Q: How can an antibody grip a patch of helix and loop where acidic and basic side chains crowd around a few hydrophobic ones? The target is a transcriptional regulator and the binder an Fv, with each chain numbered sequentially.

Target: MQKLTNKEEEIMHIIWKLEKAFVKDVMAEIETKKPHYNTLSTIVRNLEEKRYVSHNAYGNTHQYYPLVTKEAYRKKYMASAIQHYFNDSYKNVISFFAKEEKISVEDLKEIINLIEKEQS

Starting Fv: VH: EVQLVESGGGLVKPGGSLRLSCAASGFTFDTYKNHWVRQTPEKRLEWVATITSRSGTTYFPDSVKGRFTISRDNAKNSLYLQMNSLRAEDTAVYYCAREGYEEYGDDYEYEIVWGQGTTVTVSS VL: DIVMTQTPLSLSVTPGQPASISCKSSQRLKDGDEADDLNWYLQKPGQSPQLLIYYASSRASGVPDRFSGSGSGTDFTLKISRVEAEDVGVYYCMQDYTWPYTFGGGTKVEIK

Computed backbone of the complex, before any changes:
Amino acid sequence: MQKLTNKEEEIMHIIWKLEKAFVKDVMAEIETKKPHYNTLSTIVRNLEEKRYVSHNAYGNTHQYYPLVTKEAYRKKYMASAIQHYFNDSYKNVISFFAKEEKISVEDLKEIINLIEKEQS
Amino acid sequence: EVQLVESGGGLVKPGGSLRLSCAASGFTFDTYKNHWVRQTPEKRLEWVATITSRSGTTYFPDSVKGRFTISRDNAKNSLYLQMNSLRAEDTAVYYCAREGYEEYGDDYEYEIVWGQGTTVTVSS
Amino acid sequence: DIVMTQTPLSLSVTPGQPASISCKSSQRLKDGDEADDLNWYLQKPGQSPQLLIYYASSRASGVPDRFSGSGSGTDFTLKISRVEAEDVGVYYCMQDYTWPYTFGGGTKVEIK
């Protein structure tokens, strides 16, 4: 699964929200700086080349839809981040967020209990 | 045919409120960006509100931020501008507008459609 | 906010003669190689504004080819190759590069 640029990711999130979209529909949803139509069309074609989306033909225009679910993308994004920033160590990820106070001791105890139940 | 018709303008005292409406026909609002643009007596044009299509994210310039609210009712095919704490400098003709693209194979045409405008006068 | 400066403030043109209107922005209206986010509007007497040009040089649907836009970066020009009676009104440039979108002060075109 190829990496997305920041702009490609922004557009991909809109396509996930719309589920089916012509380029004009994506244009109307942009919440950041408005891209040009041809620029957005190129970004969507890049997403198709990377196999994140495909299309249905409506005459000469294309209606795009996701091939990669938002959930599948999230899993791959997390794996890539863990590889790059945490040396493939899920322990380092947990330690990082525990130090940031994003994961409580009680949360960790619940996770341990769940893991121990699965082992029985 | 695509048409936009504004209403709700009138004379109001400083500090007062008005609600403008824009009724659409020939299309639905839910797939377009919508705007309010005003023209002062000096003929200056000012963009005063924008709402995105599905998400409904809104934008306002500092001159009206906190006083004006834009909203849309897709079931009634209507766009609204709520204007509070009105000032003399808010006196203008207020236009609603619909922005979008028409697609033709690999080509497109940019469109913006304006209503006829409704006059707001803020005076003692 | 981006300031849009139009010159001249008014033009008096003999029918059939060319007209040229300048618009200068306080900053660039483009990223990289993209077209400029510069639009031209005409407001005829008693009417709402109508779009003539978008992306600096693209004519809107139904706009006669005697209207042309040019320029890049911060300097833009609208040209009317042969002014007709129906072309009278006030011309505005407008940027939609960044919010808030802003208009120039307008150029009144009259027939003499």

A: It has to accommodate both charges while replacing hydrogen bonds to water. The structures and outcomes that follow come from a structural model, so they are plausible predictions that no measurement has checked.

Q: What happens with VH Y59V and VH Y110V together?

A: VH Tyr59, in CDR-H2, hydrogen-bonds to the backbone of target Glu31, while VH Tyr110, in CDR-H3, grazes target Lys34. The mutant scores about level with the start, which remains the template for further substitutions. Neither valine holds a contact, suggesting that these tyrosines contribute little.

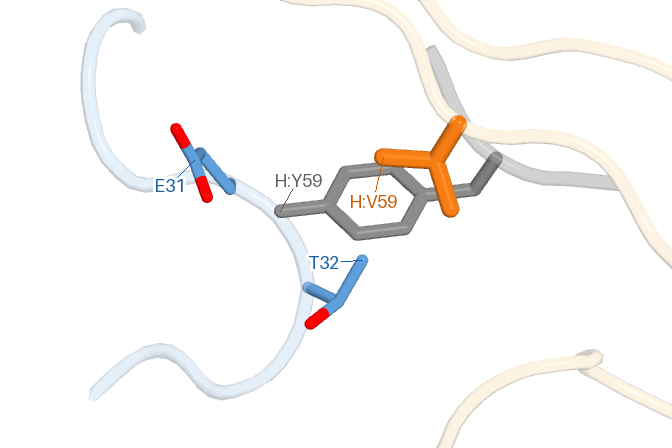
VH Y59V beside target Glu31 and Thr32, with the old side chain gray, the new one orange and the target blue. In every panel, a dashed line is a polar contact in that particular model; the text follows the consensus of the predictions, so the two can differ.

Q: And VH S53G with VL K30E?

A: VH Ser53, in CDR-H2, hydrogen-bonds to target Ala28 and Glu29; VL Lys30, in CDR-L1, has no regular partner. The pair is computed to be favorable and enters the template. Glycine bonds to both residues through its backbone, and VH Arg54 gains a salt bridge to target Asp25. The loop may settle better, though the VL charge reversal could also matter.

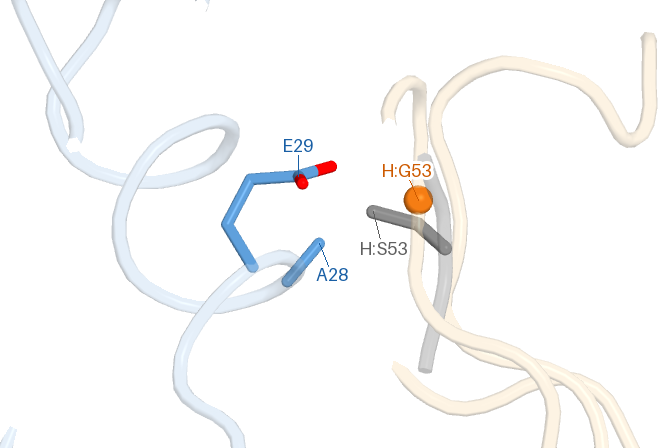
VH S53G with target Ala28 and Glu29.

Q: What about VH K33Y with VL S58K?

A: VH Lys33, in CDR-H1, rests against target Ala28 and bonds to the Ile30 backbone; VL Ser58, in CDR-L2, makes no lasting contact. This mutant scores below the template. Tyrosine keeps the Ile30 bond but leans on target Lys34, and several CDR-H2 contacts disappear. Its bulk may disturb that loop, although the substitutions are not separated.

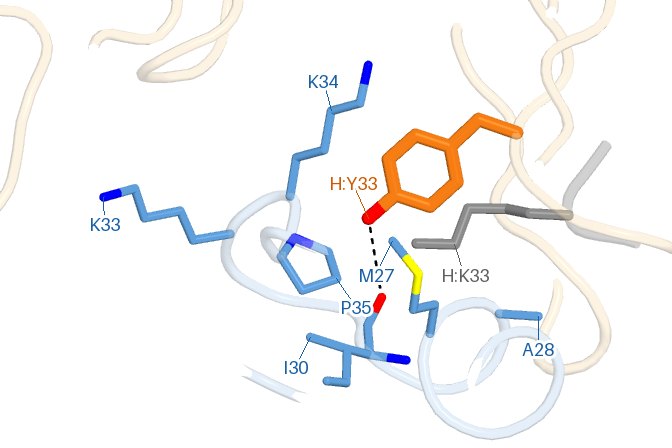
VH K33Y near target Ala28, Ile30 and Lys34.

Q: How do VH G53S and VH R54K compare?

A: VH Gly53 bonds to target Ala28 and Glu29. Its neighbor Arg54 touches target Leu18, pairs with Asp25, and bonds to Glu29 and the Lys20 backbone. The result is essentially neutral, so the template stands. Serine regains its earlier contacts, while lysine keeps Leu18 and Glu29, so the Asp25 salt bridge seems dispensable.

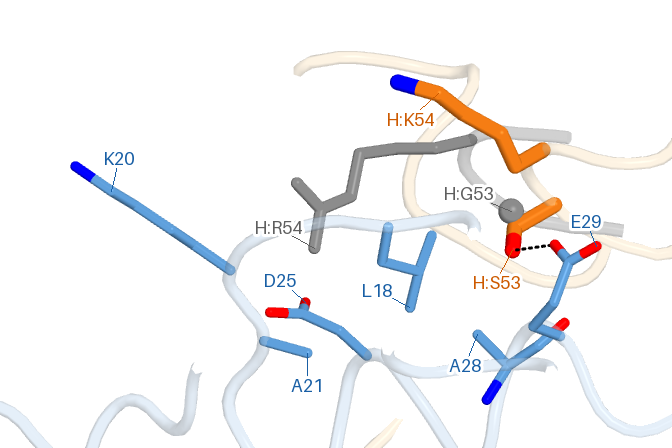
VH R54K and G53S near target Leu18, Asp25, Ala28 and Glu29.

Q: What does VH K33D do alone?

A: It replaces the lysine touching target Ala28 and Ile30, and is computed to be strongly unfavorable. No reliable bound arrangement emerges. Plausibly, a short acid cannot span the gap and is repelled by target Glu29 and Glu31.

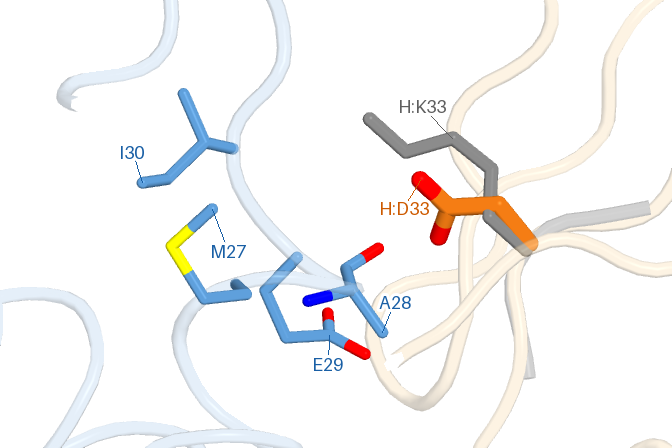
VH K33D, superimposed on the template's pose, near target Ala28, Glu29 and Ile30.

Q: Suppose VH G53S comes with VH R54S?

A: Again the glycine beside target Ala28 goes, along with the arginine reaching Leu18 and Asp25. The mutant scores below the template. VH Ser54 bonds to target Glu29 but misses Leu18. Since the matching lysine mutant holds level, length or positive charge probably matters here.

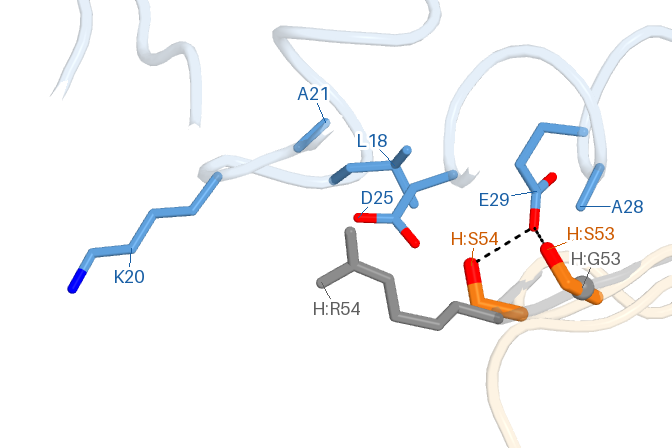
VH R54S and G53S near target Leu18, Asp25, Ala28 and Glu29.

Q: And VH K33W?

A: Exchanging the lysine at target Ala28 and Ile30 for tryptophan is computed to be unfavorable. The ring gives up both contacts to lie against target Lys34, and CDR-H2 loses hydrogen bonds. Taken with tyrosine and aspartate, this suggests a position suited to a slender, positive side chain.

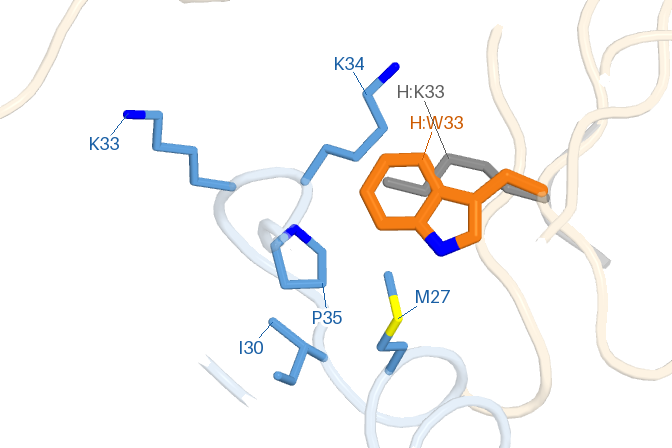
VH K33W near target Ile30 and Lys34, with the template superimposed on the mutant's pose.

Q: What comes of VL D37Y?

A: VL Asp37, in CDR-L1, forms a salt bridge with target Lys33 and a hydrogen bond with His36. The mutant scores above the template and replaces it. Tyrosine lies along target Lys34, Pro35 and His36 and bonds to the Pro35 backbone. Covering this loop apparently outweighs the lost charge pair.

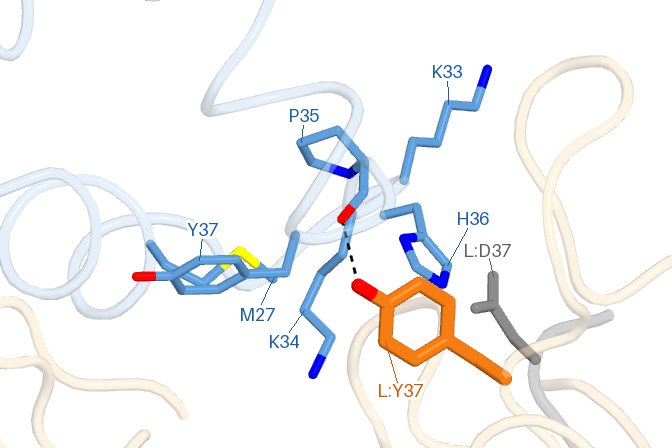
VL D37Y alongside target Lys33, Lys34, Pro35 and His36.

Q: How about VH N34M with VL D36A?

A: Neither VH Asn34, in CDR-H1, nor VL Asp36, in CDR-L1, consistently touches the target. Together the substitutions are computed to be favorable, and both carry forward. The new residues hold no contacts either, so nothing direct explains the gain. Elsewhere, VH Thr31 meets target Asp25, VH Tyr32 bonds to target Lys24 and VH Ser55 to target Lys17, while VH Lys33 releases target Ile30 and Glu31. The loops may have shifted.

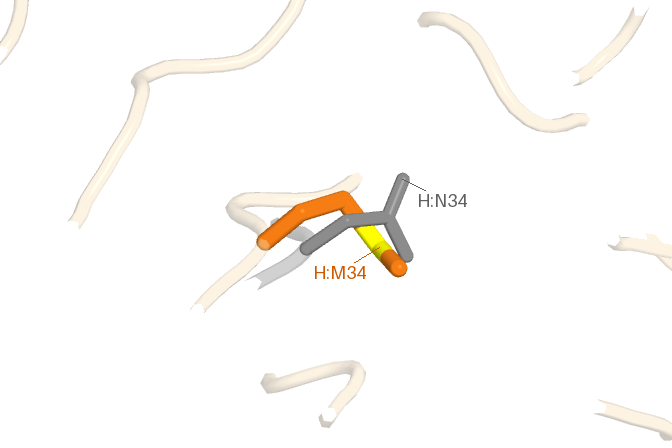
VH N34M, with no target residue near enough to draw.

Q: What about VH R54Y with VL E34R?

A: VH Arg54 now lies against target Leu18 and bonds to its backbone and to Glu29; VL Glu34, in CDR-L1, touches target His36. This combination scores far below the template. Tyrosine keeps the Leu18 packing but neither bond, while VL Arg34 contacts target His36 and Thr39. Lost hydrogen bonds or added positive charge near the target's lysines could be responsible.

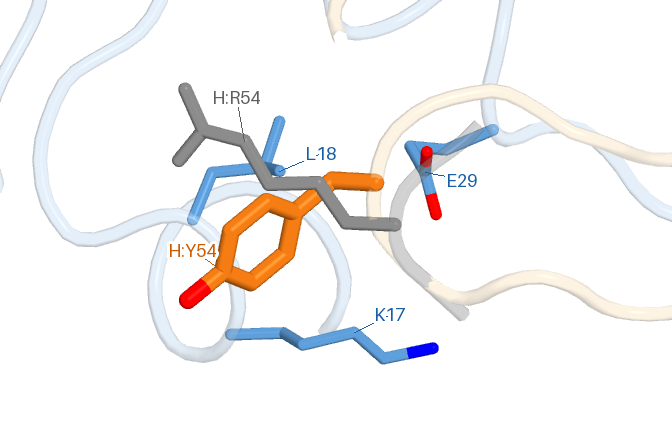
VH R54Y beside target Lys17, Leu18 and Glu29.

Q: And VH G105T with VL Y37H?

A: VH Gly105, in CDR-H3, skims target Asn60 and Thr61. VL Tyr37 now covers target His36 and bonds to Lys33 and the Lys34 and His36 backbones. The pair is computed to be unfavorable. Threonine gains a bond to target Asn60, but histidine retains only Lys34. The smaller ring may reach too little of the loop, or threonine may strain CDR-H3.

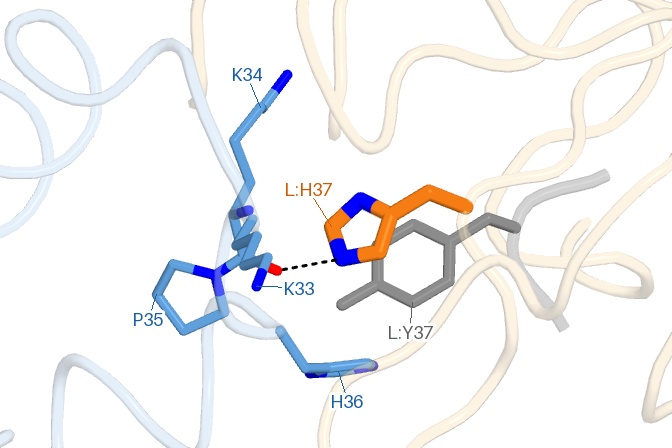
VL Y37H beside target Lys33 through His36.

Q: How do VH Y101L and VL Y37F fare?

A: VH Tyr101, in CDR-H3, sits against target Met27 and Tyr37, while VL Tyr37 hydrogen-bonds to the target's Lys33 to His36 loop. The mutant scores far below the template. Leucine keeps the same partners, and phenylalanine lines the loop without hydrogen bonds. The missing VL hydroxyl is a likely cost, but so is the missing VH ring.

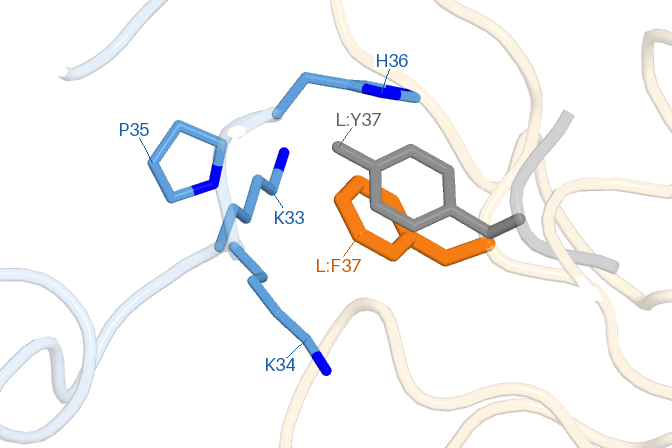
VL Y37F beside target Lys33 through His36.

Q: What if VH R54Y is paired with VL Y37D?

A: The arginine holds target Leu18 and Glu29, and the tyrosine holds target Lys33, Lys34 and His36. Replacing both is computed to be strongly unfavorable. VH Tyr54 touches target Lys17, Leu18 and Glu29 but lacks the Leu18 backbone bond, and aspartate resumes its original contacts. Aspartate alone already scores below tyrosine there, so it probably explains part of the drop.

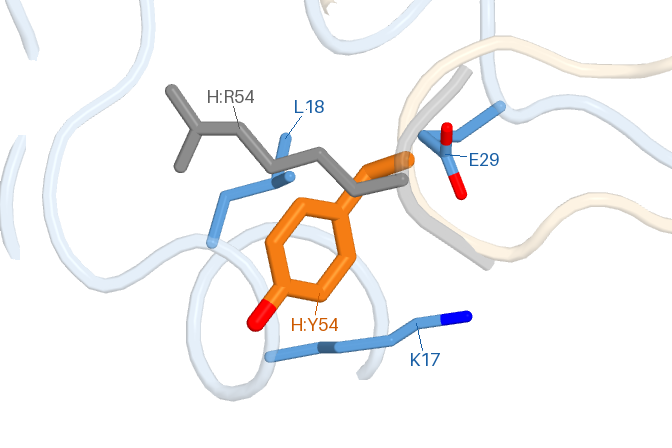
VH R54Y with target Lys17, Leu18 and Glu29.

Q: And VH E103M with VL E34L?

A: VH Glu103, in CDR-H3, nestles among target Lys24, Tyr37 and Thr61, bonding to that tyrosine and the Lys24 backbone. VL Glu34 touches target His36. The mutant scores far below the template, and its placement is too uncertain to assign contacts. Methionine presumably cannot replace those bonds, though losing either negative charge could contribute.

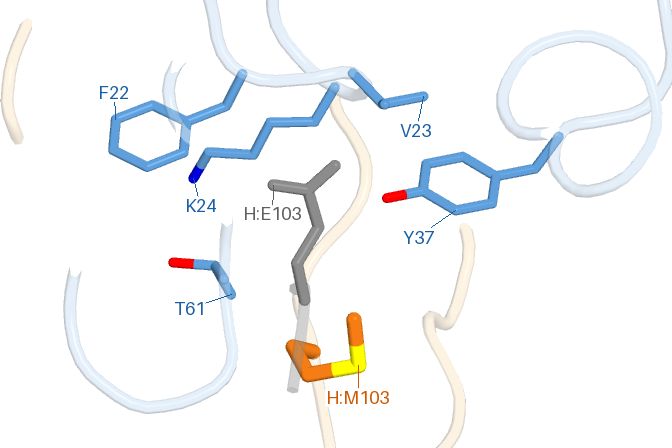
VH E103M near target Lys24, Tyr37 and Thr61.

Q: Which design ranks highest overall?

A: The one carrying VH S53G and N34M with VL K30E, D36A and D37Y. It scores far above the start, and its interface is predicted with moderate confidence.

Final Fv: VH: EVQLVESGGGLVKPGGSLRLSCAASGFTFDTYKMHWVRQTPEKRLEWVATITGRSGTTYFPDSVKGRFTISRDNAKNSLYLQMNSLRAEDTAVYYCAREGYEEYGDDYEYEIVWGQGTTVTVSS VL: DIVMTQTPLSLSVTPGQPASISCKSSQRLEDGDEAAYLNWYLQKPGQSPQLLIYYASSRASGVPDRFSGSGSGTDFTLKISRVEAEDVGVYYCMQDYTWPYTFGGGTKVEIK

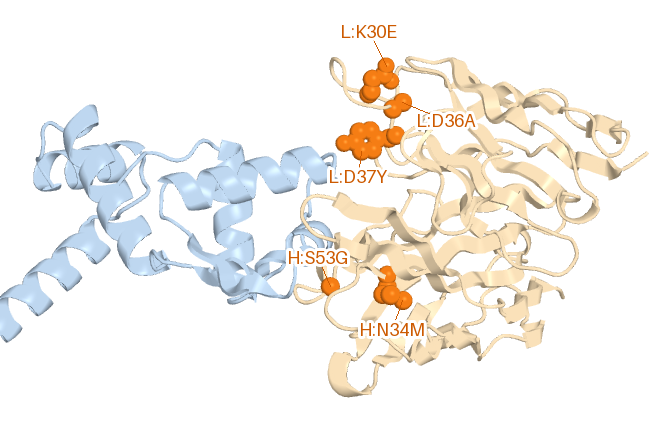
The final complex, with the target pale blue, the binder pale orange and side chains that differ from the start as orange spheres.

Q: So what does this target want from a binder?

A: The predictions favor tyrosine at VL 37 to cover and hydrogen-bond the loop around target His36, lysine at VH 33 against target Ala28, and a long basic residue at VH 54 beside target Leu18. Paired substitutions give weaker support to glycine at VH 53, tyrosine at VH 101, and glutamate at VH 103 and VL 34. VH Glu99 and VL Asp96 pair with target Lys34, and VL Asp31 with target Lys33, though these acids are never varied.

The predictions argue against an aromatic or acidic residue at VH 33, serine at VH 54 and aspartate at VL 37. Less certainly, they also disfavor tyrosine at VH 54 and histidine or phenylalanine at VL 37.